# Nanobody substitutions at a peptidase S26 surface

A phenylalanine in a loop of the target, a peptidase S26 domain-containing protein from Pentapetalae, sits at the centre of the site that the starting nanobody covers. All structures and binding effects described here are computed predictions, not experimental observations.

Target sequence: MGLGNLKQLAPFIKEAFQHTLLVAKFLCGIHVTNTYLCTFALTQGPSMLPTFSLTGDLILAEKLSTRFEKMQQGDVVLVRSPENPRKIVVKRLMGMGGDTVKYAAGPGNNDKKDTIVVPDGHVWIEGDNKFDTNDSKKFGPVPYGLVQGRVFWIVWPPENFGSVGREVR

Starting nanobody: QVQLQESGGGLVQAGGSLRLSCAASAAISSFDVVGWYRQAPGKERAAAAAAFKGGGTYAADSVKGRFTISRDNAKNTVYLQMNSLKPEDTAVYYCAAYPYPPYAPGYWGQGTQVTVSS

The predicted pose of the binder on its target:
Amino acid sequence: MGLGNLKQLAPFIKEAFQHTLLVAKFLCGIHVTNTYLCTFALTQGPSMLPTFSLTGDLILAEKLSTRFEKMQQGDVVLVRSPENPRKIVVKRLMGMGGDTVKYAAGPGNNDKKDTIVVPDGHVWIEGDNKFDTNDSKKFGPVPYGLVQGRVFWIVWPPENFGSVGREVR
Amino acid sequence: QVQLQESGGGLVQAGGSLRLSCAASAAISSFDVVGWYRQAPGKERAAAAAAFKGGGTYAADSVKGRFTISRDNAKNTVYLQMNSLKPEDTAVYYCAAYPYPPYAPGYWGQGTQVTVSS
Repeated sequence: MGLGNLKQLAPFIKEAFQHTLLVAKFLCGIHVTNTYLCTFALTQGPSMLPTFSLTGDLILAEKLSTRFEKMQQGDVVLVRSPENPRKIVVKRLMGMGGDTVKYAAGPGNNDKKDTIVVPDGHVWIEGDNKFDTNDSKKFGPVPYGLVQGRVFWIVWPPENFGSVGREVR
Repeated sequence: QVQLQESGGGLVQAGGSLRLSCAASAAISSFDVVGWYRQAPGKERAAAAAAFKGGGTYAADSVKGRFTISRDNAKNTVYLQMNSLKPEDTAVYYCAAYPYPPYAPGYWGQGTQVTVSS
């Protein structure tokens, strides 16, 4: 290949490089967003009824509140299960380190409430379904490091599309 | 102050059916969820089934397909239809109601005994 042929190809090589760089920037942006900013998740199971459906919702979670420890009581959070570290569960944040949380003393015993002061570096999480107790009422406070993000939006199904509210108390 | 009164318990042969009723002193349409817990002798109280305001239902795996829960808002009553009863279903059944939002204190009935003989 002669030197003149290379000079004639230079505009096309530059354009190809610019498009490749644009695609690389886009892919890096997707990676950074998914890793540090927000992510999609599918919910499963009965623990968040009626907030999420039993068959599952596609939800959107943000990671900035988790990274900067700006989460608030009543937020819906993604948490790596302390019982099965391969599983991510969705629960409602009821308290953070230093908070006092009242919770049902046993399965279905709302007339008798126990109190706990959440240890530093931990969170207390509960499902919205009062008939499902696979949450901190069963396994106690959860280390904050297991919290993966804050859920703020339901993307699918269309019937449930919208923001996920903060519910306190 | 809401009062819940269970009825319909009793003795039944294995494979039989019972229907439990839970009558509320206030409109059950005001509750986010109304359902049933049960406590077998020597065991902890466990959830059996629940009916949510939006029409969804929940049933524990041990009773799924055998128990059916329904709400009658006009009568302020929640029903638990129990079919194909087994001796392990023997328990005291408690009705429970939770107002909205779901974090508010719940209301409980006194319980009704269900005994399933083999």

That phenylalanine, target F131, is surrounded by binder V33, Y37, A47, A50, Y58 and Y98, drawn from the framework and all three binding loops (CDR1 to CDR3). Numbering is sequential along each chain and follows no antibody scheme. Every substitution is made in the binder and judged against the parent sequence, the best design at that point.

## CDR3 and its neighbouring loops

Trial 1 changes G to L at position 106 in CDR3. Relative to the parent sequence, the variant is predicted to bind worse. The glycine only grazes target N110, and the leucine variant cannot be placed reliably on the target. Added bulk or reduced backbone freedom may be responsible.

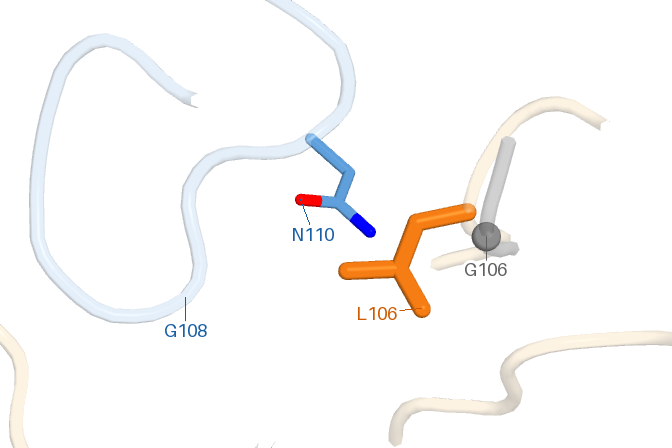
G to L at position 106 is overlaid on the parent pose, with the old residue gray, the new one orange, and target G108 and N110 blue. These views use one predicted model apiece and draw its polar contacts as dashes; the text counts only contacts that most of the models share.

Trial 2 combines F to T at position 52 in CDR2 with Y to L at position 98 in CDR3. Upon these substitutions, the complex is predicted to form less readily. Binder F52 rests against target L49, P50 and N129, while binder Y98 meets target K130 and F131 and hydrogen-bonds to N110. Without these rings no dependable pose emerges, and neither loss can be singled out.

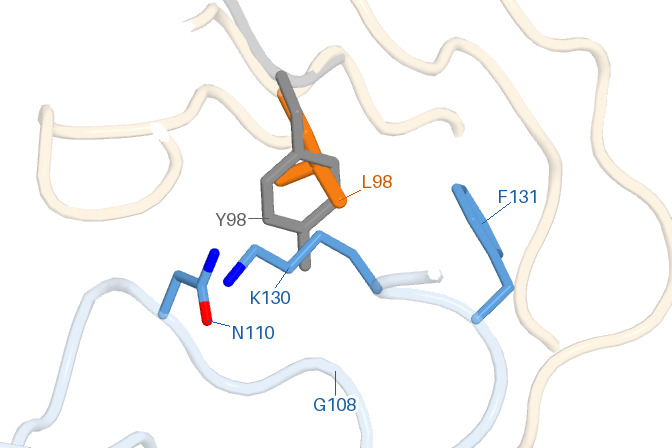
Y to L at position 98 is overlaid on the parent pose near target N110, K130 and F131.

Trial 3 changes G to R at position 106. The model suggests that this leaves affinity lower than before. A long, charged side chain replaces a glycine at the edge of the interface, near target N110, but the variant's placement is too uncertain to reveal a cause. The starting design remains the parent sequence.

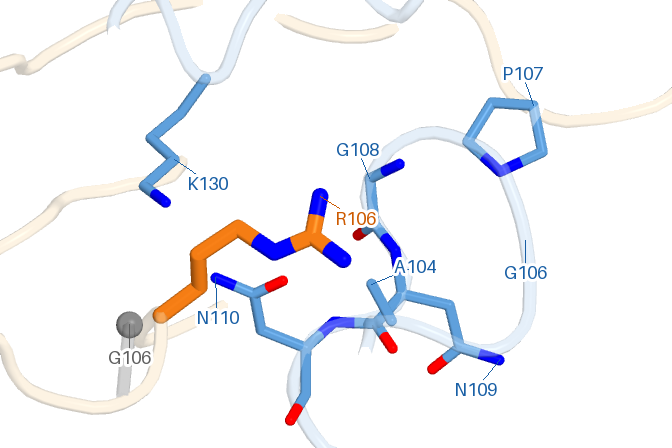
G to R at position 106 is overlaid on the parent pose near target P107, N109, N110 and K130.

Trial 4 pairs V to T at position 34 in CDR1 with Y to L at position 103 in CDR3. Relative to the parent sequence, the variant is expected to bind about the same, and it is not kept. Either residue at position 34 only brushes target F131. The leucine trades the tyrosine's contact with target M94 and hydrogen bond to D128 for contact with R169. Binder F52 and Y98 also lose packing against target N129 and N110, respectively, with no evident net cost.

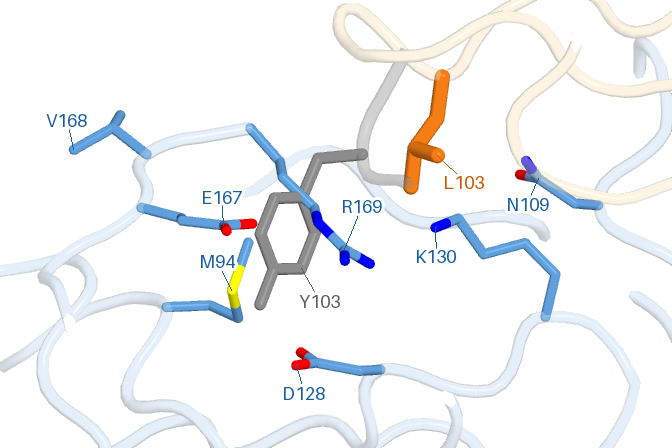
Y to L at position 103 is shown with target M94, D128 and R169.

Trial 5 combines V to P at position 33 in CDR1 with G to R at position 106. Upon these substitutions, the complex is predicted to form far more readily, and both enter the parent sequence. The valine meets only target F131, whereas the proline also reaches K130. The arginine merely skims target N110 and D111. Since the arginine alone is unfavorable in trial 3, the proline makes the difference in this background, perhaps by stiffening CDR1 against the target loop. Its effect without the arginine is untested.

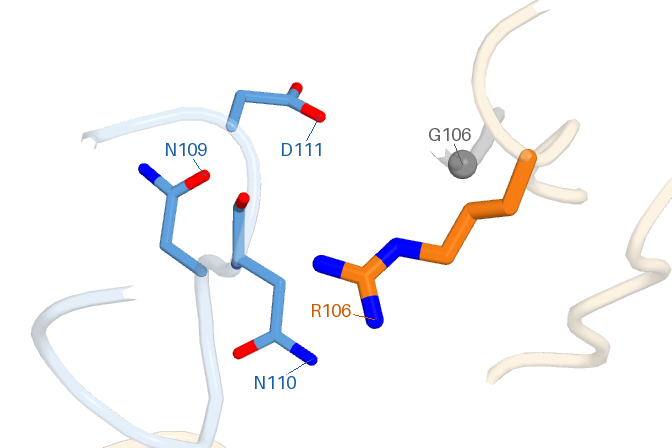
G to R at position 106 is shown with target N109, N110 and D111.

Trial 6 makes G to E at position 35 in CDR1 and Y to N at position 98. The model suggests that affinity stays about where it was, and neither is retained. The glycine's faint contact with target F131 gives way to a glutamate salt bridge with K130. The asparagine loses the tyrosine's packing against both residues and only grazes target R169. The charge pair may offset the missing ring, although the nanobody also adopts a different pose.

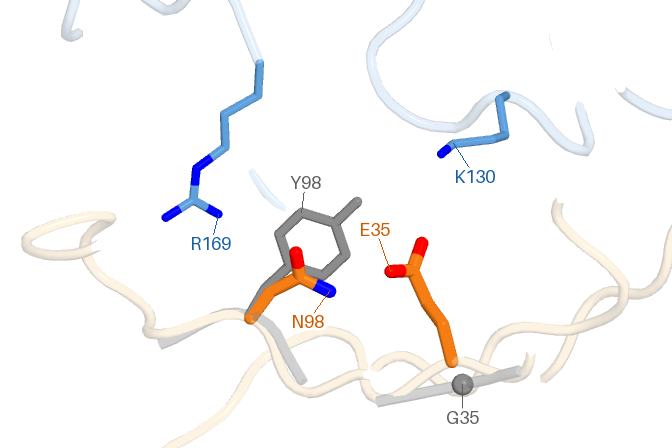
Y to N at position 98 and G to E at position 35 appear with target K130 and R169, the parent overlaid on the new pose.

Trial 7 changes P to F at position 102 and P to A at position 105, both in CDR3. Relative to the parent sequence, the variant is predicted to bind better, and both substitutions are carried forward. Position 102 has no stable target contact before or after, and position 105 gains only a light touch on target K113. Elsewhere, binder Y58 gains contact with target L49 and a hydrogen bond to D132, and binder Y103 reaches target K130. Removing the prolines may act indirectly, by letting CDR3 settle differently.

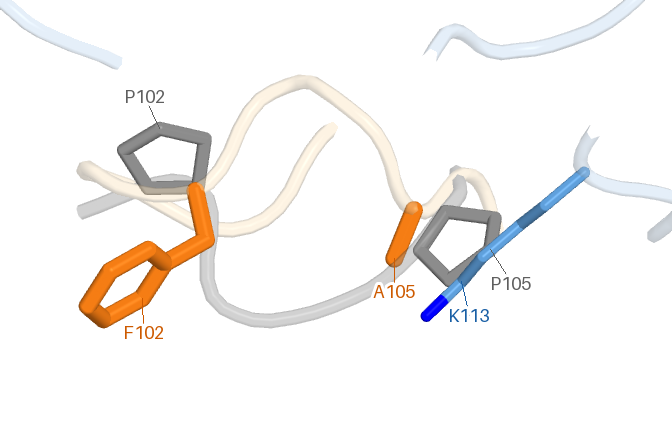
P to A at position 105 and P to F at position 102 appear with target K113, the parent overlaid on the new pose.

## The CDR2 face and the CDR3 flank

Trial 8 changes F to I at position 52. Upon this substitution, the complex is expected to form far less readily. The phenylalanine lies across target L49, P50 and N129, whereas the isoleucine variant has no trustworthy pose. Both side chains are hydrophobic, so the ring's flat shape and reach probably matter.

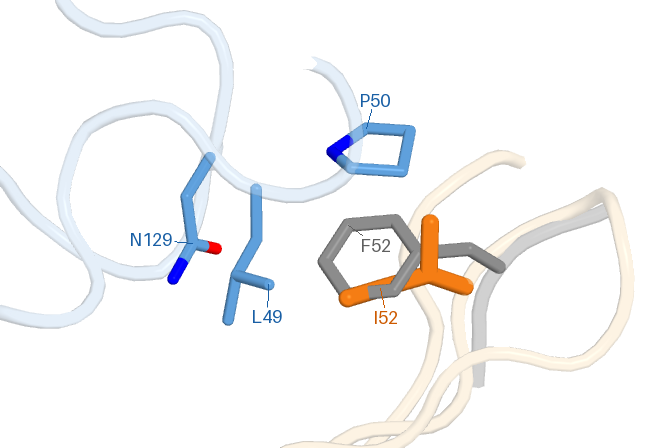
F to I at position 52 is shown with target L49, P50 and N129.

Trial 9 changes G to T at position 56 in CDR2. The model suggests that this leaves affinity higher than before, and it joins the parent sequence. The glycine makes no lasting contact, while the threonine sits against target P50, plausibly extending the surface already covered by binder F52. Binder A104 also gains contact with target Y103.

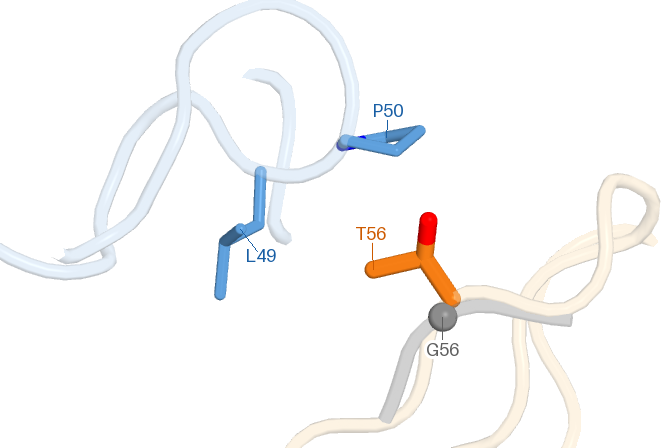
G to T at position 56 is shown with target L49 and P50.

Trial 10 combines Y to D at position 103 with R to M at position 106. Relative to the parent sequence, the variant is predicted to bind far worse. In the current parent, the tyrosine lies against target K130 and R169, while the arginine contacts target A104 and hydrogen-bonds to the backbone of target A105. In a shifted pose, the aspartate forms a salt bridge with target K113, and the methionine meets target K130 and F131 and shares a backbone hydrogen bond with D111. These gains apparently fail to repay the losses, which include binder Y37's contact with target P107.

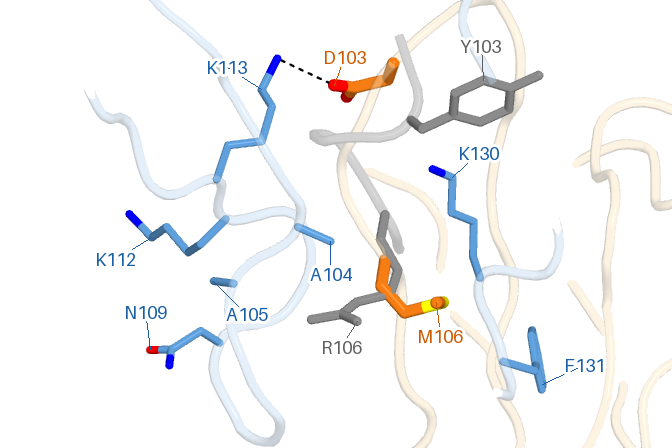
R to M at position 106 and Y to D at position 103 are shown with target A104, A105, K113, K130 and F131.

Trial 11 changes A to V at position 50 in CDR2. Upon this substitution, the modelled complex forms far less readily. The alanine's methyl group sits directly against target F131, and the valine variant cannot be positioned with confidence. A branched side chain probably takes up room that the target ring needs.

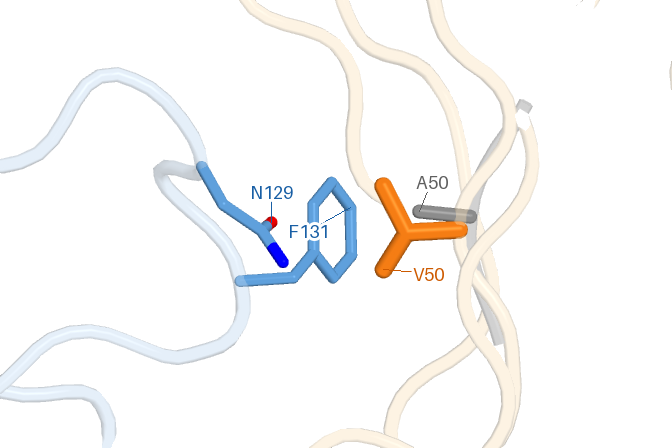
A to V at position 50 is overlaid on the parent pose near target N129 and F131.

Trial 12 restores two starting residues, with A to P at position 105 and R to G at position 106. The model suggests that affinity ends up far lower than before. Their contacts with target K113, A104 and A105 give way to glancing ones with N110. As the pose shifts, binder T56 slides from target P50 to L49, and binder Y58 loses target L49 and its hydrogen bond to D132. This stretch of CDR3 therefore seems to influence how CDR2 sits.

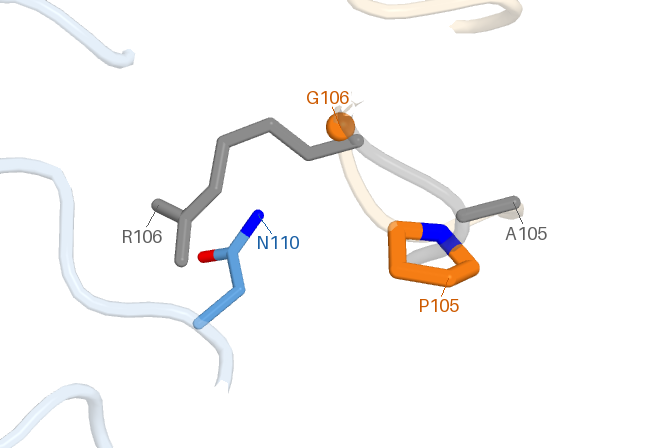
R to G at position 106 and A to P at position 105 appear with target N110, the parent overlaid on the new pose.

## Around target N129 to F131 and K113

Trial 13 pairs F to Y at position 52 with Y to N at position 103. Relative to the parent sequence, the variant is expected to bind far worse. The new tyrosine keeps target L49 and P50 and hydrogen-bonds to N129, while the asparagine keeps target R169 but loses K130. Binder D32 gains a salt bridge with target R169, yet binder A96 loses target F131, and binder A104 loses target K102 and Y103. The added polar contacts appear insufficient to replace this packing.

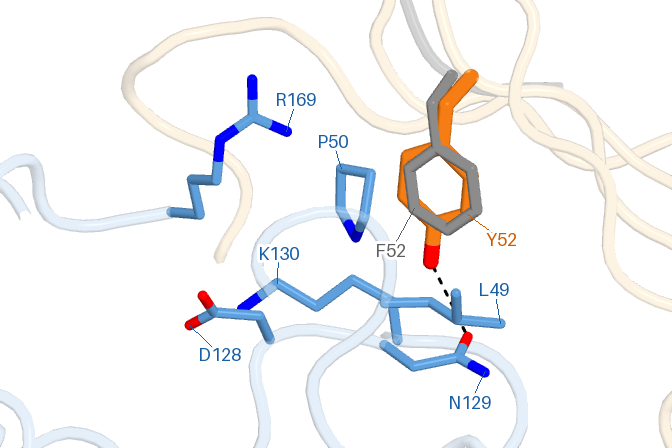
F to Y at position 52 is shown with target L49, P50, N129 and R169.

Trial 14 combines F to Y at position 52 with A to Y at position 105. Upon these substitutions, the complex is predicted to form less readily. Binder Y52 again hydrogen-bonds to target N129 but now loses L49, while binder Y105 makes fuller contact with target K113. Binder A96 and A104 lose target F131 and Y103, respectively. Both Y52 variants fare poorly, although neither isolates that substitution.

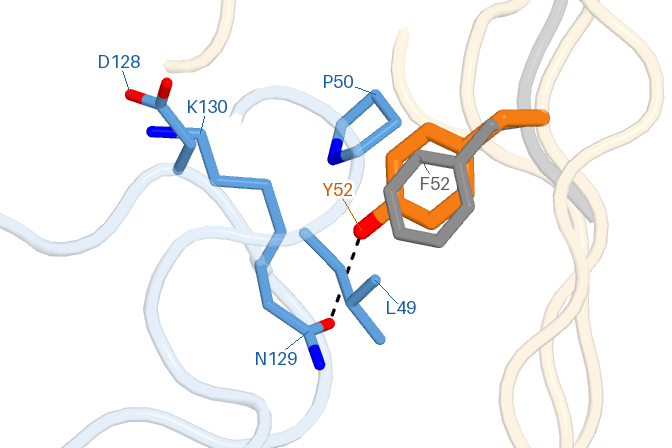
F to Y at position 52 is shown with target L49, P50, D128, N129 and K130.

Trial 15 changes Y to F at position 98. The model suggests that this leaves affinity lower than before. The ring still rests against target K130 and F131, but the parent's hydrogen bond to the K130 backbone disappears with the hydroxyl. Binder A104 also loses target K102 and Y103, so that bond may help hold CDR3 in place.

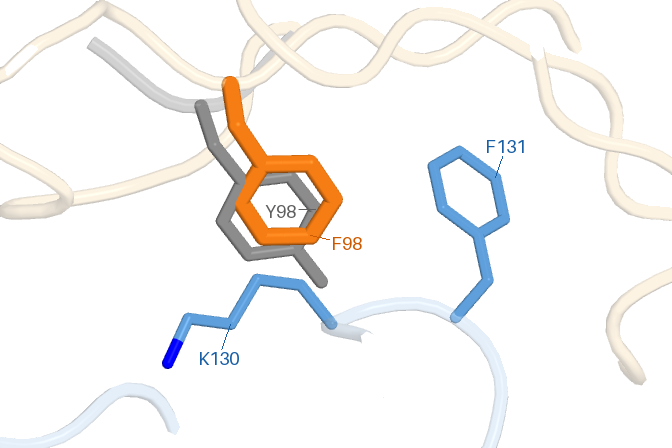
Y to F at position 98 is shown with target K130 and F131.

Trial 16 makes A to F at position 50 and A to R at position 105. Relative to the parent sequence, the variant is predicted to bind far worse. The first alanine abuts target F131 and the second brushes target K113, but the variant has no reliable pose. Crowding at position 50 would agree with trial 11, though the arginine may contribute.

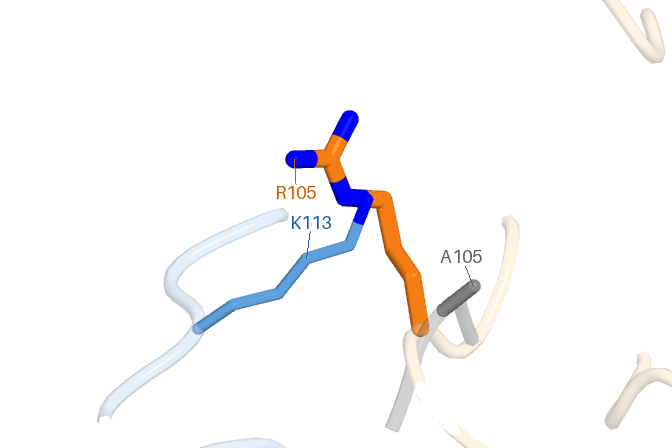
A to R at position 105 is overlaid on the parent pose near target K113.

## The assembled interface

The best design comes from trial 9. It carries V to P at position 33, G to T at position 56, P to F at position 102, P to A at position 105 and G to R at position 106. It is predicted to bind far better than the starting nanobody, with moderate confidence in the modelled interface.

Final sequence: QVQLQESGGGLVQAGGSLRLSCAASAAISSFDPVGWYRQAPGKERAAAAAAFKGGTTYAADSVKGRFTISRDNAKNTVYLQMNSLKPEDTAVYYCAAYPYPFYAARYWGQGTQVTVSS

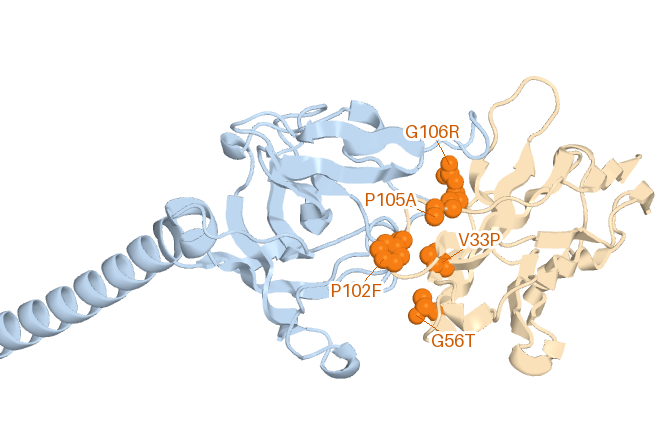
The final complex is shown with the target pale blue, the binder pale orange, and side chains that differ from the start as orange spheres.

The predictions favor a binder that encloses target F131 without crowding it. Binder P33, A47, A50 and A96 supply compact side chains, while Y37, Y58 and Y98 supply rings and hydrogen bonds to the target K130 backbone or D132. Beside this pocket, the nonpolar patch at target L49 and P50 is best served by phenylalanine at binder position 52 and threonine at 56. In CDR3, the favored combination is F102 and A105 in place of prolines, with R106 beside target A104 and A105, although that arginine is supported only alongside binder P33.

The predictions argue against enlarging position 50, replacing the ring at 52 with a branched side chain, or removing the hydroxyl of binder Y98. They also show no net benefit from new salt bridges or hydrogen bonds that come at the expense of existing packing.